Side-chain replacements in a minibinder against a Neisseriaceae BRCT domain-containing protein

The surface covered by the binder had two main parts: a set of strands bearing hydrophobic and basic side chains, and a neighbouring region of loops and helices rich in lysine and arginine. It belonged to a BRCT domain-containing protein from Neisseriaceae, and the binder was a 63-residue minibinder with three helices.

Target sequence: MYIQFIYTNKEGITAEKNVRGISANETHLQAFDSKEKIVKTFILNSIQNSEITIQETGEIITVKNLDKYLPLFEPSYPKKNRHPDKLQICFTGFSKERRDYLEELANNIDMLWVTKQAGKNLKILVCGNNAGPKKIDQAIENKATIWNEGNFLEWIEKTIT

Starting binder sequence: MDEEDLKEILEEFEEKFKNVSDEELFVLVNELINKLYDQFPDDEPEEIYKQVQKLIDKREEAQ

Backbone model:
Amino acid sequence: MYIQFIYTNKEGITAEKNVRGISANETHLQAFDSKEKIVKTFILNSIQNSEITIQETGEIITVKNLDKYLPLFEPSYPKKNRHPDKLQICFTGFSKERRDYLEELANNIDMLWVTKQAGKNLKILVCGNNAGPKKIDQAIENKATIWNEGNFLEWIEKTIT
Amino acid sequence: MDEEDLKEILEEFEEKFKNVSDEELFVLVNELINKLYDQFPDDEPEEIYKQVQKLIDKREEAQ
Repeated sequence: MYIQFIYTNKEGITAEKNVRGISANETHLQAFDSKEKIVKTFILNSIQNSEITIQETGEIITVKNLDKYLPLFEPSYPKKNRHPDKLQICFTGFSKERRDYLEELANNIDMLWVTKQAGKNLKILVCGNNAGPKKIDQAIENKATIWNEGNFLEWIEKTIT
Repeated sequence: MDEEDLKEILEEFEEKFKNVSDEELFVLVNELINKLYDQFPDDEPEEIYKQVQKLIDKREEAQ
């Protein structure tokens, strides 16, 4: 989706912007400038008249109503909890080939969210033989359950009816 | 962010960025952004876009 607006930057320069919308929140808009090949961040309050034109339709929208148009952006602005109904699972200490296989098994299960990061909301860390202390320490700090490969495979088998 | 896991993702997309149109590039940029958000859920959006921009810049320098 291409959008156009008049924008005053932090140096006080006012110009017309023609960009492809990526995402927005209450204060900022992130968009791609196809000519410069740059991902830019715009302050919504610096958009003149709080008005954005959707180039494909000519529709003029306000920045306050921007969230009603989020389905028109690709991608939508990321939410704080992208998959609220899923359990975060992370795999560490495997060969690339083995990890890719295990992650593919997990990706086919709707209740799981595979991450590369042992983050604050991690529920399960699956450790192979070469698991390092960093991700294990993070998982323990975040109170995640630590499994070996056999624990994960048994769980998968029981979950598939 | 684990640098080795990030490197794997970036290398995959670096290859995908080659020999594509500007319209295809925009699609791939969106795919990379969403993948990084999903894989590194604790990272700030600024860091995600910084990594994406590095890869865009690398593609543009190679052309």

Nothing was measured in the laboratory; all structures were computed, and each effect was judged from a model's assessment of the interface. Every variant was made from, and compared with, the best design so far, called the parent.

1. The first variant changed F to L at position 40, in the binder loop following helix 2, where the ring had rested against target K116 and Q117. Predicted affinity was much lower, and the starting design remained the parent. No reliable binding arrangement emerged, suggesting that leucine could not substitute for the broad, flat ring.

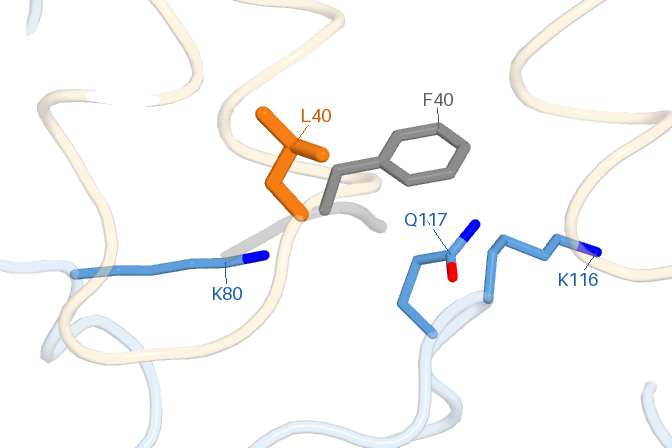
F to L at position 40 beside target K80, K116 and Q117, with the old side chain gray, the new one orange and target residues blue. Only one of the repeated predictions is pictured each time, with dashes for its possible hydrogen bonds; the text goes by what most predictions agree on, which may be fewer bonds.

2. Two replacements in helix 2 came together, D to E at position 38 and Q to L at position 39. D38 had formed a salt bridge with target R82 and hydrogen bonds with H83 and W113, while Q39 had paired its backbone with target K116 and Q117. Predicted binding was essentially unchanged, and neither was kept. E38 preserved the aspartate's interactions and L39 still paired with K116, which probably explained the tolerance.

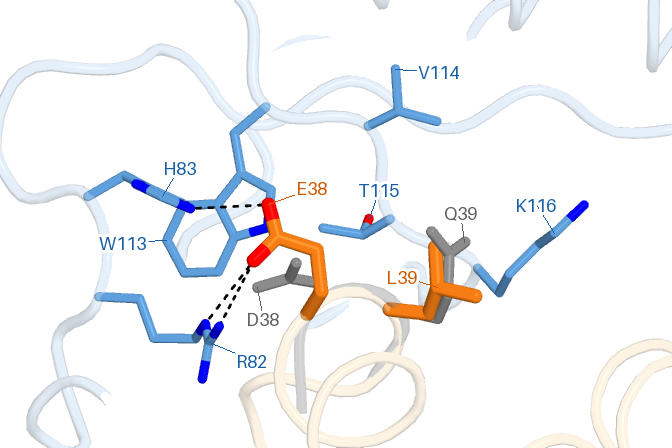
D to E at position 38 and Q to L at position 39, near target R82, H83, W113 and K116.

3. In helix 3, R to W at position 59 replaced a side chain that only grazed target K37. The predicted effect was neutral, so the parent stood. The tryptophan found no lasting partner, as might be expected at the edge of an interface.

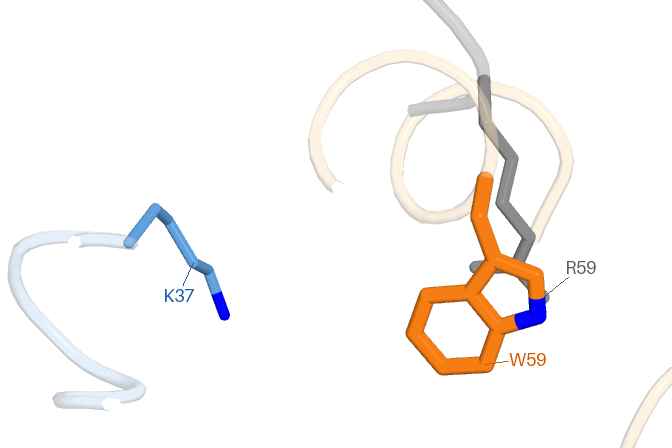
R to W at position 59, with target K37.

4. The adjacent replacement, E to D at position 60, shortened a side chain that lay along target K37. It was expected neither to help nor to hurt, and was not retained. D60 merely brushed target E36 and K37, implying that the original contact contributed little.

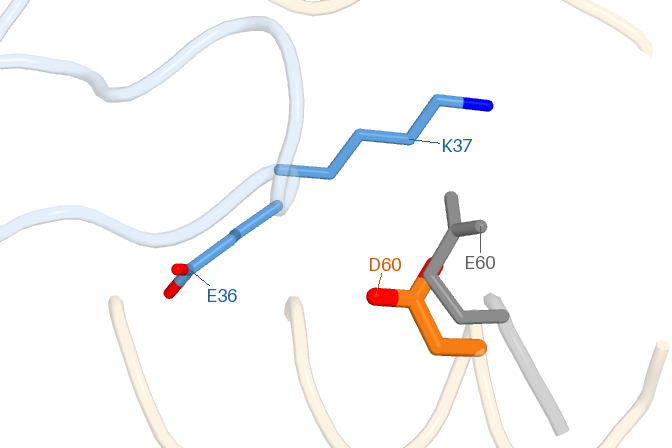
E to D at position 60, with target E36 and K37.

5. N to I at position 30 altered a helix 2 residue that had touched target E74 and P75 and hydrogen-bonded to the E74 backbone. The replacement was predicted to improve binding, and this variant became the parent. I30 turned to target I22 instead, and this hydrophobic contact plausibly outweighed a hydrogen bond that had to compete with water.

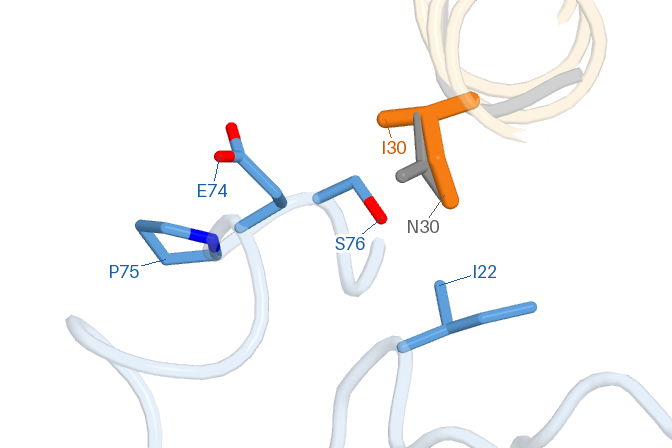
N to I at position 30, among target I22, E74, P75 and S76.

6. Binder P41, in the loop, had nestled against target W113, T115 and Q117. Changing P to I at position 41 was predicted to impair binding severely, and the variant was discarded. The model could no longer place the binder with confidence. Proline restricts the backbone, so it may have both shaped the loop and fitted closely against the tryptophan.

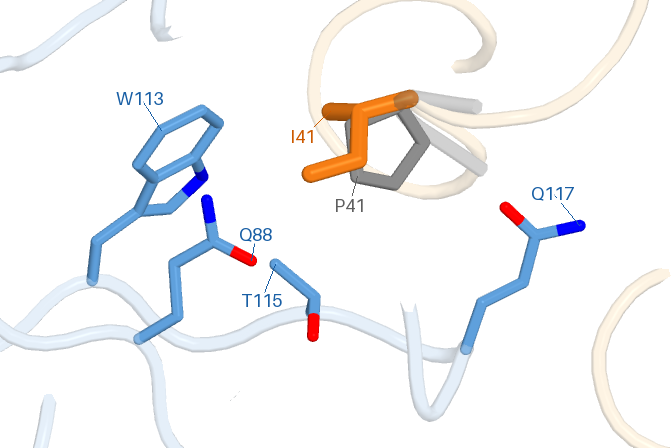
P to I at position 41, near target W113, T115 and Q117.

7. E to Y at position 60 again replaced the glutamate beside target K37. Predicted affinity was lower, and the parent was retained. Y60 still met K37, although binder L25 lost its contact with that lysine. Since aspartate had been tolerated, added bulk or lost negative charge might have been responsible, but the contacts did not settle this.

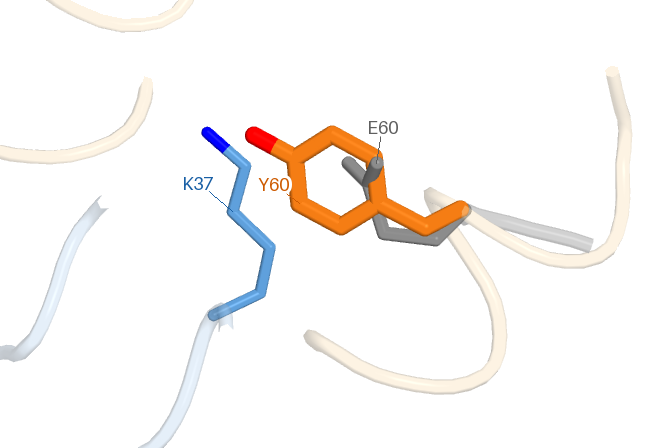
E to Y at position 60, with target K37.

8. This variant combined D to I at position 5 with D to S at position 42. D5, in helix 1, had touched target K116 and formed a salt bridge with K135; D42, in the loop, had engaged target Q117, G119 and K120. The pair was expected to hurt and was dropped. I5 kept only the K116 contact, and S42 bonded only to Q117. Removing acids from a basic surface was a likely cause, though their shares could not be separated.

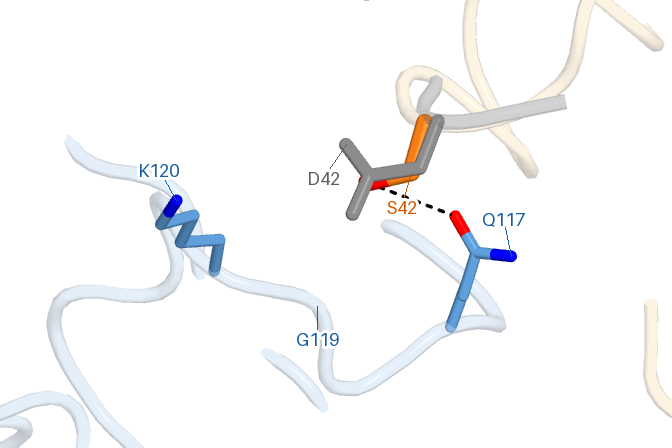
D to S at position 42, beside target Q117, G119 and K120.

9. Q to A at position 39 trimmed the residue that paired with the backbone of target K116 and Q117 and made a further hydrogen bond to K116. The predicted effect was positive, and A39 was carried forward. That further bond disappeared, but the backbone pairing and contact with K116 survived. Alanine's small size and preference for helices may have supported the pairing.

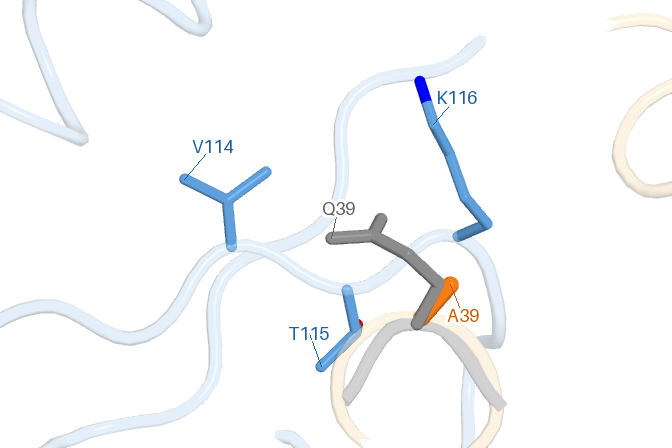
Q to A at position 39, beside target V114, T115 and K116.

10. In helix 2, V to I at position 29 enlarged a residue with no persistent target contact. Predicted affinity stayed about level, and the parent was unchanged. The added methyl group let I29 reach target F32, evidently too small a gain to register.

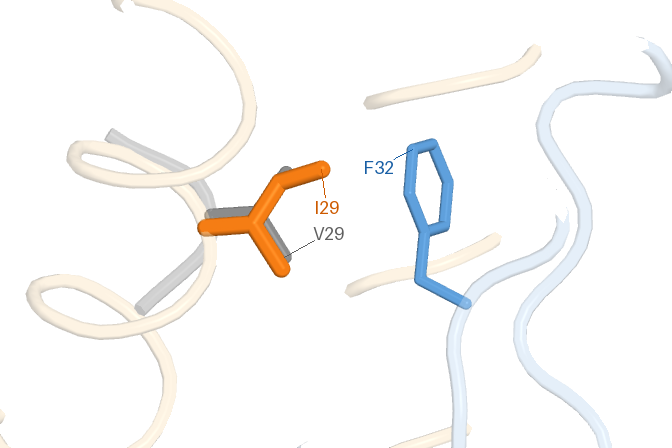
V to I at position 29, with target F32.

11. E to R at position 8, which reversed a helix 1 charge paired with target R99, was combined with F to L at position 40, beside target K116 and Q117. Together they were predicted to diminish binding sharply and were rejected. No dependable complex was obtained. Leucine alone had done the same in variant 1, so any repulsion between R8 and target R99 remained conjectural.

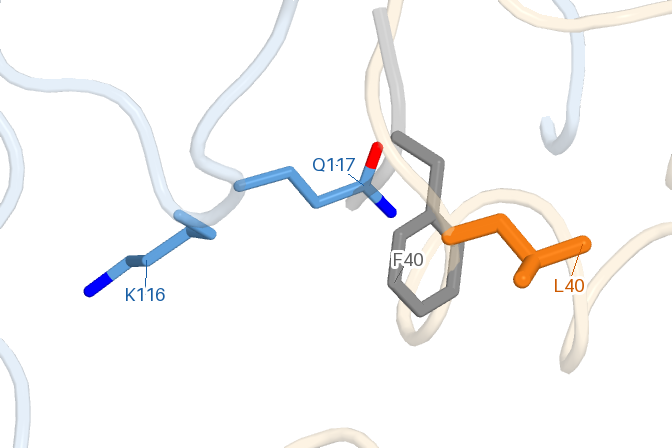
F to L at position 40, with target K116 and Q117.

12. Next came I to V at position 9 and Y to F at position 49. I9, in helix 1, had lacked a steady partner, whereas Y49, in helix 3, had lain against target Q30 and V39. Predicted affinity was higher, and both entered the parent. V9 touched target K116, F49 added target K40 to its neighbours, and binder D2 and E8 gained salt bridges to target K134 and K116. The hydroxyl thus seemed dispensable, although neither replacement could be credited alone.

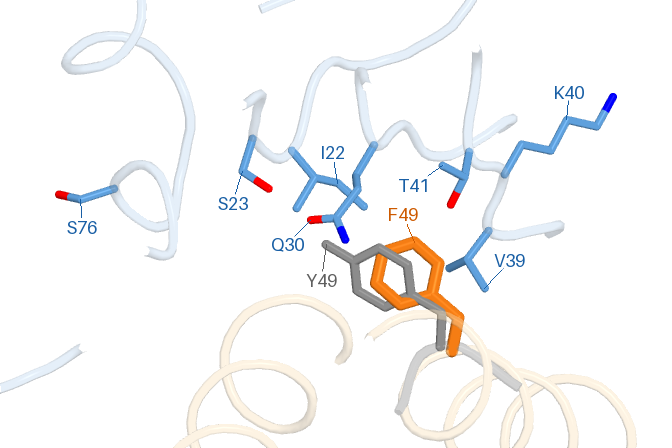
Y to F at position 49, among target residues including Q30, V39 and K40.

13. V to I at position 29 returned with I to V at position 33, also in helix 2. V29 had only skimmed target F32 and V39, and I33 had contacted target I22. The combination was predicted to boost binding and became the parent. I29 met target F32, V33 and binder N34 met target L72, and binder I30 reached target P71. Because I29 alone had been neutral in an earlier parent, the benefit may have needed V33 or a joint repacking.

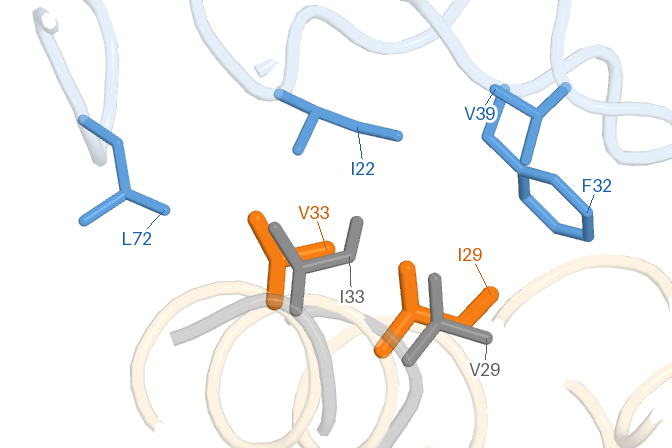
I to V at position 33 and V to I at position 29, with target I22, F32, V39 and L72.

14. F to Q at position 26 accompanied E to A at position 44. F26, in helix 2, had covered target R20, I22 and F32, and the loop residue E44 had formed a salt bridge with target K80. The predicted effect was negative, and neither was adopted. Q26 hydrogen-bonded to target Y2 but left I22, while A44 had no stable partner. Lost hydrophobic cover, the lost salt bridge, or both could have been responsible.

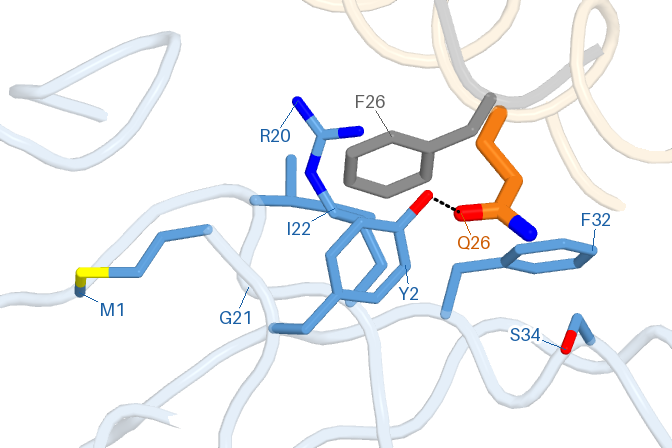
F to Q at position 26, near target Y2, R20, I22 and F32.

15. I to S at position 30 was paired with I to H at position 56, in helix 3. I30 had leaned on target P71 and L72, and I56 on target F32 and K37. These replacements were expected to hurt and were set aside. Both polar residues largely disengaged and the binder shifted, with F26 and I29 also leaving target F32. The isoleucines, singly or together, had probably held it in register.

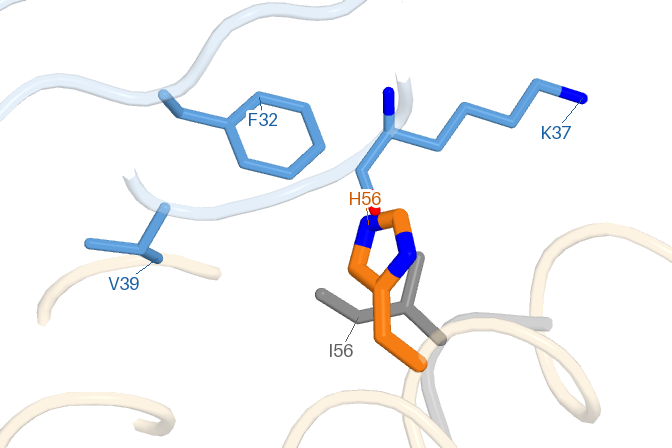
I to H at position 56, with target F32, K37 and V39.

16. M to L at position 1, a terminal residue scarcely reaching target Q117, was tested with F to Y at position 40, against target K116 and Q117. Binding was predicted to be impaired, so the parent stayed. L1 made no steady contact and Y40 kept the same neighbours, but binder D5 and E8 lost salt bridges to target K135 and K116. The hydroxyl may have disturbed helix 1, though L1 could not be excluded.

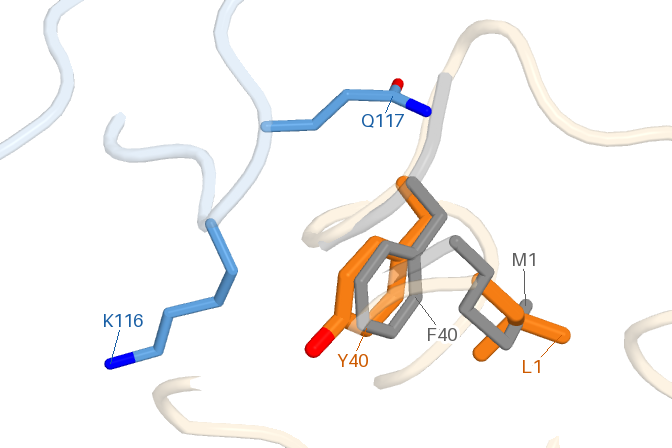
F to Y at position 40 and M to L at position 1, with target K116 and Q117.

17. A to D at position 39, the residue paired with target K116 and Q117, came with P to E at position 45, a helix 3 residue in marginal contact with target Q30. Predicted affinity was far lower, and both were abandoned. The binder had no credible placement. A carboxylate beside the paired backbones, or loss of the proline's constraint, might have disrupted the intervening loop.

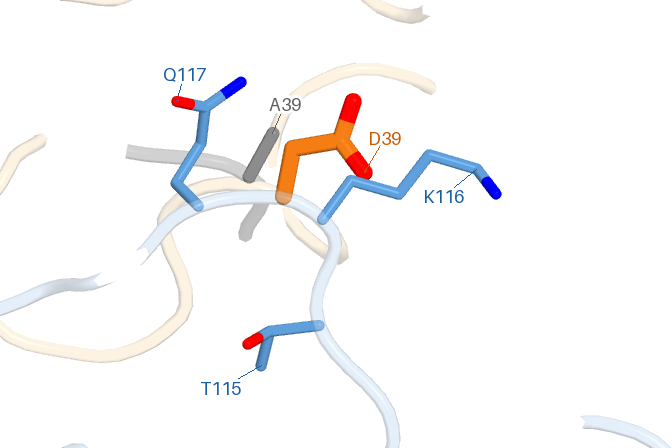
A to D at position 39, beside target T115, K116 and Q117.

18. F to Q at position 26 was joined by F to M at position 40, removing the rings from target R20, I22 and F32 and from target K116 and Q117, respectively. The predicted effect was strongly negative, and the parent was kept. Q26 bonded to target Y2 and R20 but lost I22, and M40 retained only Q117. Binder E8 and V9 also left K116. The larger penalty than in variant 14 pointed towards M40 without isolating it.

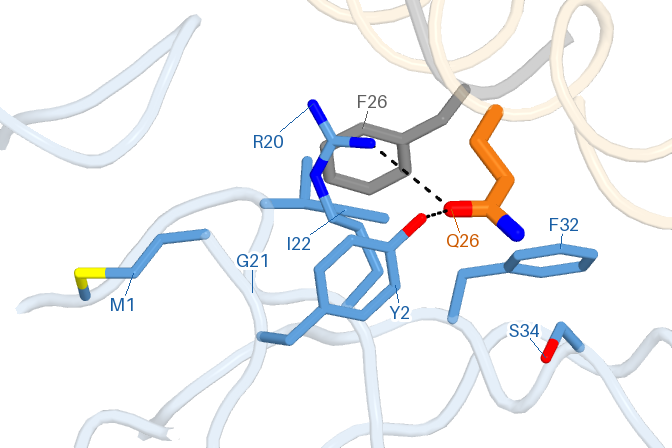
F to Q at position 26, with target Y2, R20, I22 and F32.

The best design overall was variant 13, carrying V9, I29, I30, V33, A39 and F49. Its modelled interface was confident, and its predicted affinity was far higher than that of the starting design.

Final binder sequence: MDEEDLKEVLEEFEEKFKNVSDEELFVLIIELVNKLYDAFPDDEPEEIFKQVQKLIDKREEAQ

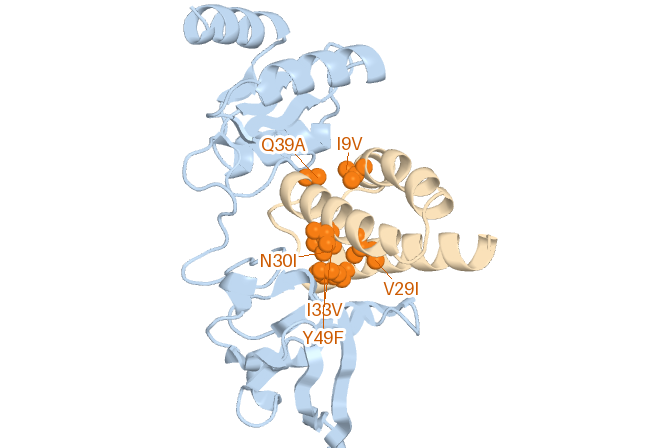
The final complex, with the target pale blue, the binder pale orange and side chains differing from the start as orange spheres.

The predictions favored, above all, a closely fitted binder loop against target W113 and T115 to Q117, with phenylalanine at position 40, proline at 41 and a small alanine at 39, whose backbone paired with the target's. They also favored hydrophobic side chains over target I22, F32, V39, P71 and L72, supplied by binder F26, I29, I30, V33, F49 and I56, although most were tested only in combination. Acidic binder residues at positions 5, 8, 38, 42 and 44 complemented the surrounding lysines and arginines, and position 59 offered no evident gain. The replacements to avoid were leucine at 40, isoleucine at 41 and tyrosine at 60. On the less certain evidence of paired replacements, the predictions also disfavored other substitutes for F40, aspartate at 39, polar residues at 26, 30 and 56, and removal of the acids facing the basic surface.